# Mutating a helical minibinder against a Spirochaetota carrier domain

The starting design was a 67-residue, three-helix minibinder set against a carrier domain-containing protein from Spirochaetota.

Target sequence: MANSDDLKKIIVDIVKDSDVTINTINDDTILIGEDGLFFDSIDVLELIVEIEKKYGIKIKDNHIINEKFNTFKSLDEFITENAKK

Starting design: SEINALIRLIKAAIDEYKYARKRAKTSEEKKAVDEIHDDLLRIISALVEIYGEEFIERIFESFKKLQ

The binder's first two helices gathered around the target's Ile42 and neighboring acidic residues, while its third laid Phe60 against a target helix. Every structure and effect described here is a model's prediction, untested by experiment.

Each design was built from, and compared with, the incumbent: the best design up to that point. Residues belong to the binder unless labeled as the target's.

## Tyrosine 17 to isoleucine, phenylalanine 60 to leucine

Tyr17 hydrogen-bonded to target Asp40 and leaned on target Ile42, while Phe60 covered target Ile42, Leu45, Glu46 and Val49. The pair of mutations was predicted to impair binding, and no reliable pose emerged. Smaller aliphatic side chains may have underfilled the interface, and isoleucine cannot replace tyrosine's hydroxyl.

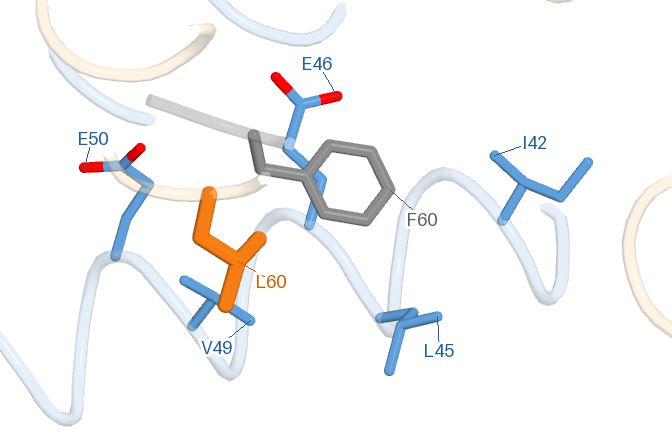
Phenylalanine 60 to leucine, overlaid on the incumbent's pose near target Ile42, Leu45 and Val49, with the old side chain gray, the new orange and target residues blue. These views use one predicted model apiece and draw its polar contacts as dashes; the text follows the consensus of the predictions, so the two can differ.

## Lysine 18 to leucine, glutamate 57 to aspartate, glutamate 61 to serine, lysine 64 to alanine

Lys18 formed a salt bridge with target Glu46, Glu57 grazed target Val49, and the others lacked stable contacts. Together, the changes were predicted to destabilize the complex. The binder's placement became uncertain, perhaps because leucine offers no charge to a carboxylate.

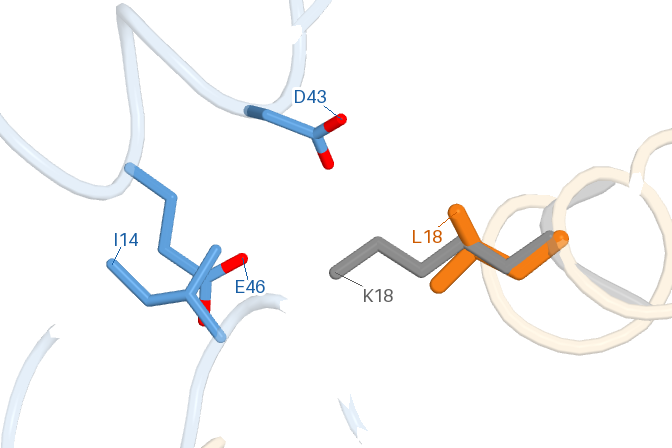
Lysine 18 to leucine, overlaid near target Asp43 and Glu46.

## Arginine 21 to valine, lysine 22 to arginine, histidine 37 to lysine, isoleucine 56 to methionine

Arg21 paired with target Asp40 and Asp43, and His37 rested on target Asp40 and Ile42. Lys22 brushed target Lys16, as Ile56 did target Leu45 and Val49. Predicted binding was impaired, with no dependable pose. Removing arginine's charge from an acidic patch was one plausible cause.

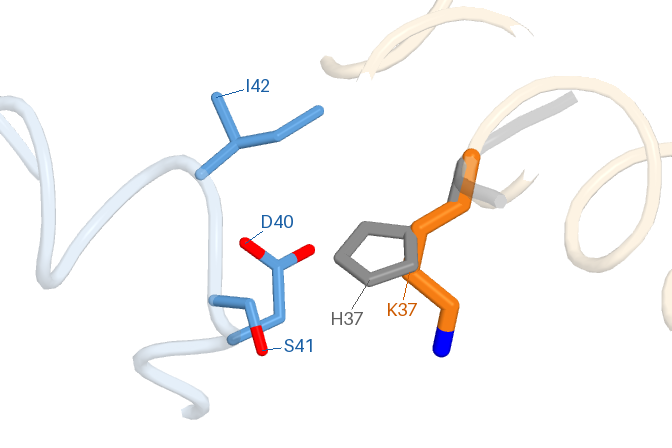
Histidine 37 to lysine, overlaid near target Asp40, Ser41 and Ile42.

## Lysine 18 to alanine, lysine 22 to valine, leucine 40 to alanine, isoleucine 56 to methionine

Lys18 held target Glu46 and Leu40 pressed against target Ile42, while Lys22 and Ile56 made only glancing contact. This set was predicted to destabilize the complex and could not be placed convincingly. The alanines probably sacrificed both charge pairing and hydrophobic cover.

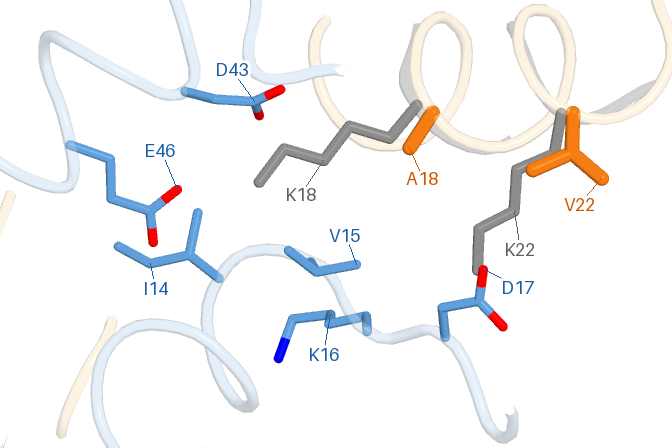
Lysine 18 to alanine and lysine 22 to valine, overlaid near target Lys16, Asp43 and Glu46.

## Tyrosine 19 to phenylalanine, lysine 22 to alanine, histidine 37 to tyrosine

Tyr19 had no lasting target contact, Lys22 skimmed target Lys16, and His37 lay against target Asp40 and Ile42. The prediction was for impaired binding, without a trustworthy pose. Tyrosine may have been too bulky for histidine's place.

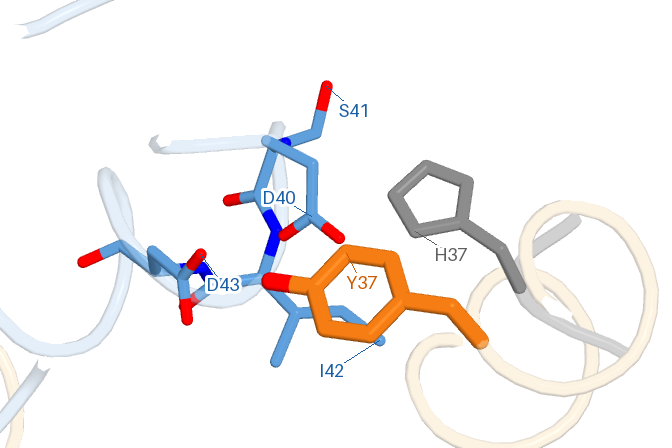
Histidine 37 to tyrosine, overlaid near target Asp40 and Ile42.

## Tyrosine 17 to leucine, phenylalanine 60 to tryptophan

The original rings both touched target Ile42, with Tyr17 also bonding to target Asp40. Replacing them was predicted to destabilize the complex, leaving its geometry unresolved. Leucine lacks the hydroxyl, and tryptophan may have fitted the target helix poorly.

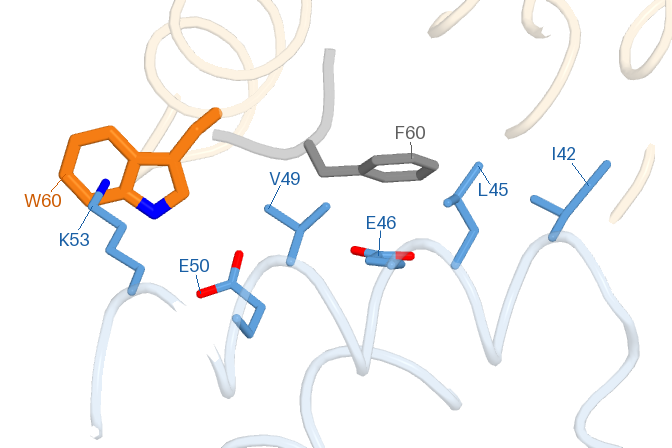
Phenylalanine 60 to tryptophan, overlaid near target Leu45, Glu46 and Val49.

## Lysine 18 to arginine, alanine 20 to leucine, arginine 42 to asparagine, phenylalanine 60 to tyrosine

Lys18 and Phe60 both met target Glu46, whereas Ala20 and Arg42 had no regular partners. Binding was predicted to be impaired, and the pose was unreliable. Since the interface substitutions were conservative, the contacts offered no clear explanation.

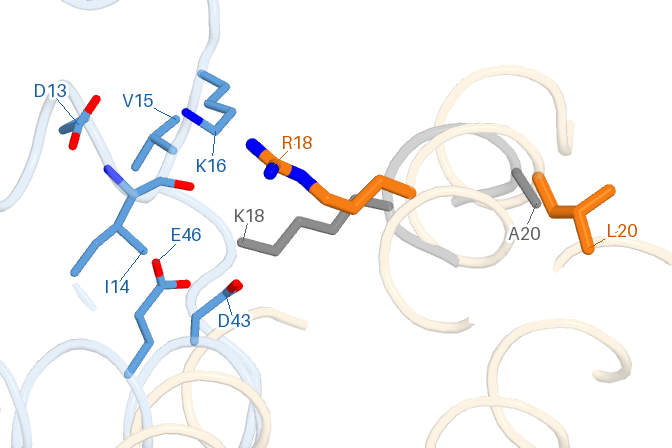
Lysine 18 to arginine and alanine 20 to leucine, overlaid near target Lys16, Asp43 and Glu46.

## Tyrosine 17 to leucine, lysine 18 to isoleucine, arginine 21 to glutamate

These residues made the first helix's polar links to target Asp40, Asp43 and Glu46. Changing them was predicted to destabilize the complex. No credible pose remained, plausibly because those links were gone and glutamate would repel the acids.

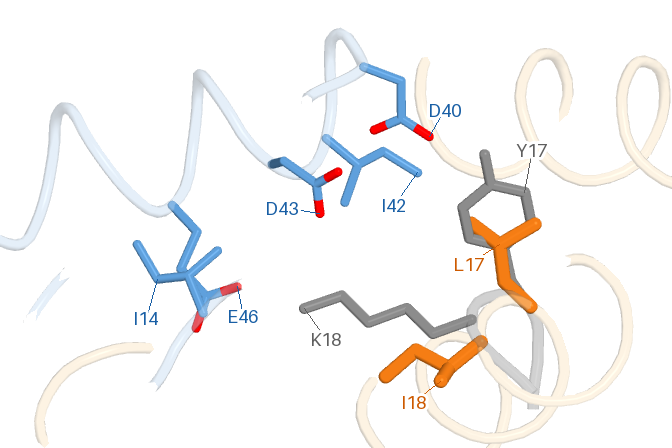
Lysine 18 to isoleucine and tyrosine 17 to leucine, overlaid near target Asp40, Ile42 and Glu46.

## Leucine 41 to alanine, isoleucine 56 to lysine, glutamate 57 to tyrosine

Leu41 sat against target Ser41 and Ile42, while Ile56 and Glu57 only just reached target Val49. The combination was predicted to improve binding and became the incumbent.

Lys56 and Tyr57 both settled onto target Val49 and engaged target Glu52, by salt bridge and hydrogen bond respectively. Each offers a nonpolar body with a polar tip, which likely suited a hydrophobic patch edged by an acid. Ala41 kept only light contact, and His37 gained a hydrogen bond to target Ser41.

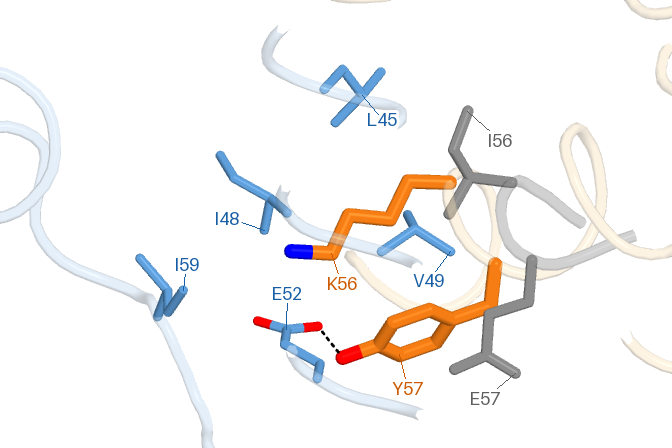
Isoleucine 56 to lysine and glutamate 57 to tyrosine, beside target Leu45, Val49 and Glu52.

## Alanine 41 to valine, alanine 46 to aspartate, leucine 47 to phenylalanine, phenylalanine 63 to leucine

Only Ala41 reached the target consistently, grazing its Ser41 and Ile42. Predicted binding was essentially unchanged, so the incumbent stayed. Val41 gained packing against target Ile42, but Leu40 lost its own and His37 released target Ser41, possibly an even trade.

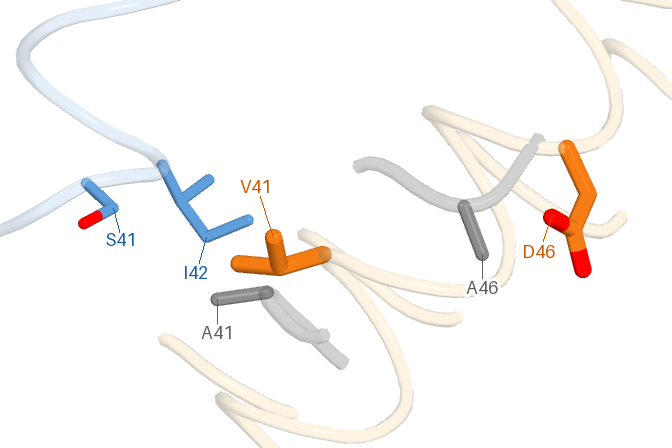
Alanine 41 to valine and alanine 46 to aspartate, with target Ser41 and Ile42.

## Isoleucine 3 to proline, lysine 11 to alanine

Neither first-helix residue had a persistent target contact. These mutations were predicted to stabilize the complex greatly, and both were carried forward.

The replacements made no stable contact either. Elsewhere, Lys18 added a salt bridge to target Asp43, and Lys64 formed one with target Glu50, despite approaching the like-charged target Lys53. The effect was presumably indirect: proline is tolerated near a helix's start and alanine favors helices, so the fold may have shifted helpfully.

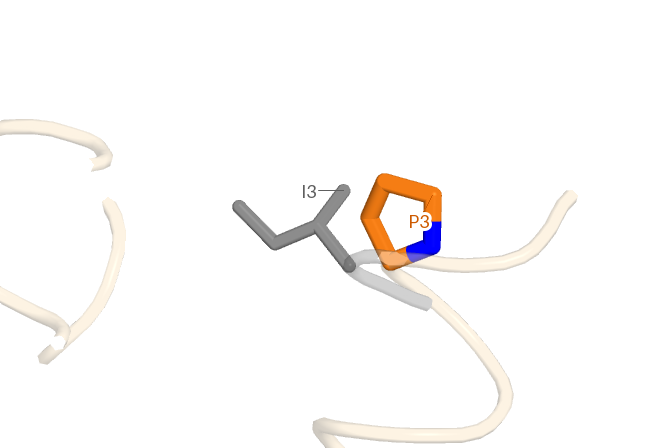
Isoleucine 3 to proline, with no target residue close enough to draw.

## Lysine 18 to phenylalanine, arginine 21 to methionine, isoleucine 44 to asparagine, glutamate 53 to methionine

Lys18 and Arg21 together bridged target Asp40, Asp43 and Glu46. Ile44 brushed target Leu45, and Glu53 had no steady partner. This design was predicted to impair binding severely.

The binder adopted a different pose, with Phe18 on the target patch from Ile42 to Val49, Met21 against target Glu46, and Asn44 hydrogen-bonded to target Ser41. The salt bridges had probably helped fix its orientation.

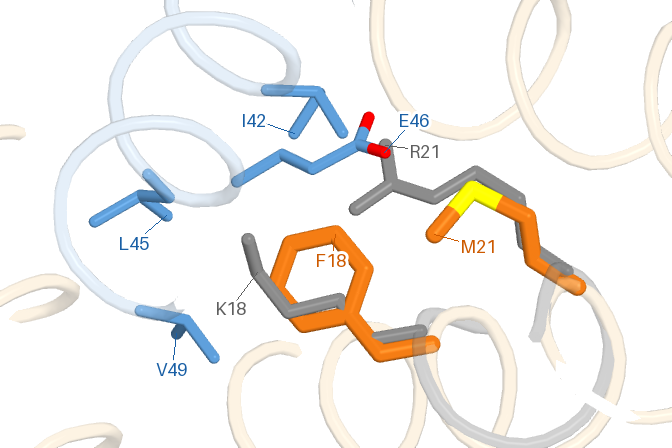
Lysine 18 to phenylalanine and arginine 21 to methionine, with the old binder overlaid on the new pose near target Ile42, Glu46 and Val49.

## Leucine 40 to glutamine, phenylalanine 63 to alanine

In the incumbent, Leu40 touched target Ile42 and Phe63 lay on target Glu46. The substitutions were predicted to destabilize the complex sharply.

Gln40 scarcely reached target Ile42, Ala63 lost contact, and Tyr17 and His37 lost their hydrogen bonds to the target. New contacts from Ile14 and Arg21 apparently could not offset the thinner nonpolar cover.

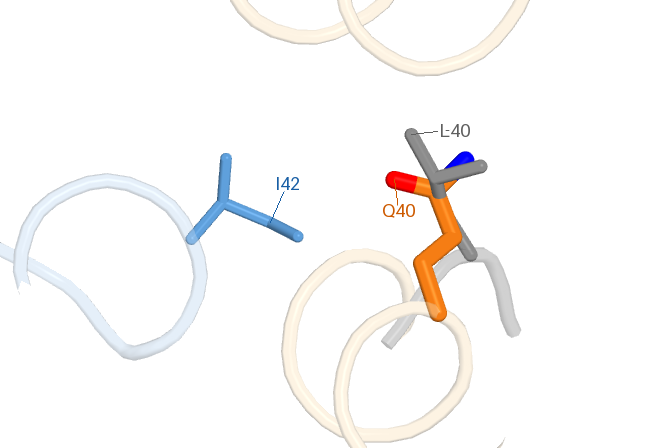
Leucine 40 to glutamine, beside target Ile42.

## Alanine 32 to isoleucine, glutamate 53 to aspartate, glutamate 61 to aspartate, phenylalanine 63 to tyrosine

Only Phe63 had a steady partner, target Glu46. Predicted binding improved, making this the incumbent.

Tyr63 preserved that packing, Asp61 formed a salt bridge with target Lys53, and Ile32 made no lasting contact. The new charge pair may have outweighed the repulsion between Asp53 and nearby target Glu52, though no mutation was isolated.

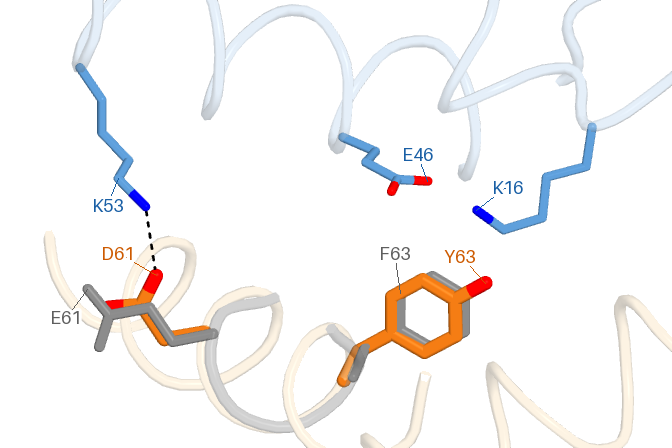
Phenylalanine 63 to tyrosine and glutamate 61 to aspartate, near target Glu46 and Lys53.

## Leucine 40 to phenylalanine, lysine 56 to valine, phenylalanine 60 to lysine

Leu40 met target Ile42, Lys56 and Phe60 covered target Leu45 and Val49, and Lys56 paired with target Glu52. A large destabilization of the complex was predicted, with no believable pose. Valine could not keep the salt bridge, and Lys60 likely put charge against a hydrophobic surface.

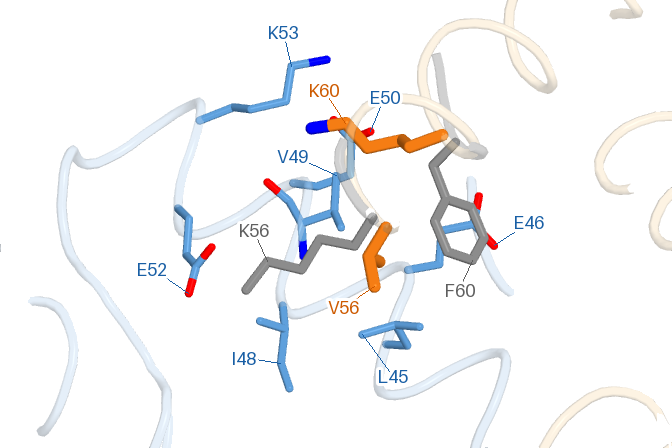
Phenylalanine 60 to lysine and lysine 56 to valine, overlaid near target Leu45, Val49 and Glu52.

## Arginine 21 to valine, histidine 37 to leucine, phenylalanine 60 to tyrosine

Arg21 bridged target Asp40 and Asp43, His37 bonded to target Ser41, and Phe60 covered target Leu45, Glu46 and Val49. The trio was predicted to impair binding heavily.

Val21 lost contact, Leu37 kept the packing without the hydrogen bond, and Tyr60 left target Leu45 while bonding to target Glu50. Tyr17 also lost its hold, and Lys18 traded target Glu46 for target Asp40. The new polar contacts seemingly could not replace the original network.

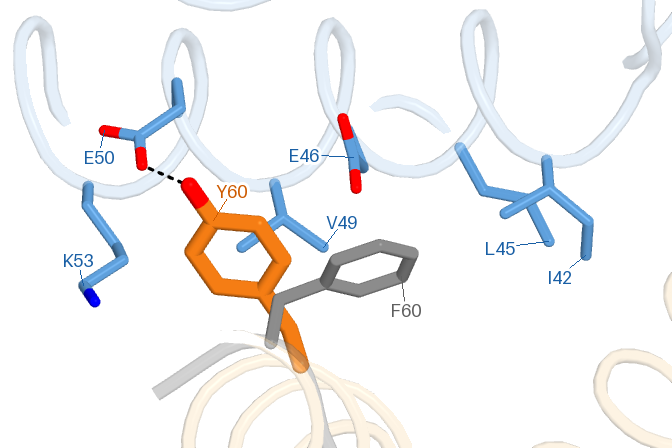
Phenylalanine 60 to tyrosine, near target Leu45, Val49 and Glu50.

## What this target wants from a binder

The best design carried Pro3, Ala11, Ile32, Ala41, Asp53, Lys56, Tyr57, Asp61 and Tyr63. It had a confidently modeled interface and far better predicted binding than the start.

Final design: SEPNALIRLIAAAIDEYKYARKRAKTSEEKKIVDEIHDDLARIISALVEIYGDEFKYRIFDSYKKLQ

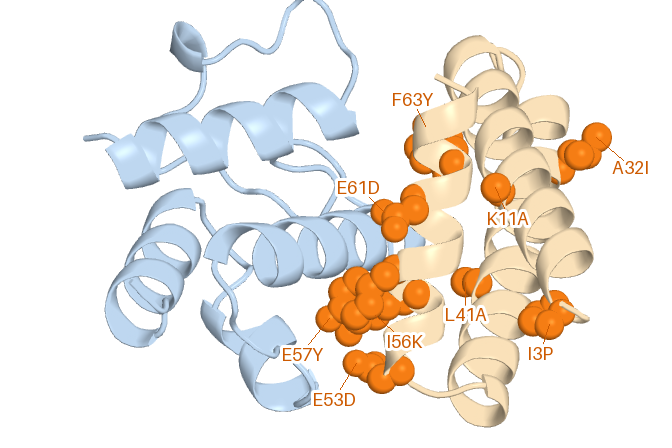
The final complex, with the target pale blue, the binder pale orange and changed side chains as orange spheres.

Because mutations came in groups, preferences at single positions remain inferences. The predictions favored surrounding target Ile42 with Tyr17, His37 and Leu40, whose side chains combine packing with hydrogen bonds from the tyrosine and histidine to target Asp40 and Ser41. They also favored Lys18 and Arg21 facing target Asp40, Asp43 and Glu46.

On the third helix, they favored Phe60 over target Leu45 and Val49, with Lys56 and Tyr57 reaching across to target Glu52 and an aromatic ring at position 63 against target Glu46. Asp61 and Lys64 complemented target Lys53 and Glu50. Positions away from the interface also appeared to matter, as Pro3 and Ala11 together suggested.

The predictions argued against removing the positive charges at 18 and 21, or putting a small or polar residue at 40. Every design that replaced Tyr17, His37 or Phe60 fared worse, even with another aromatic ring at 37 or 60.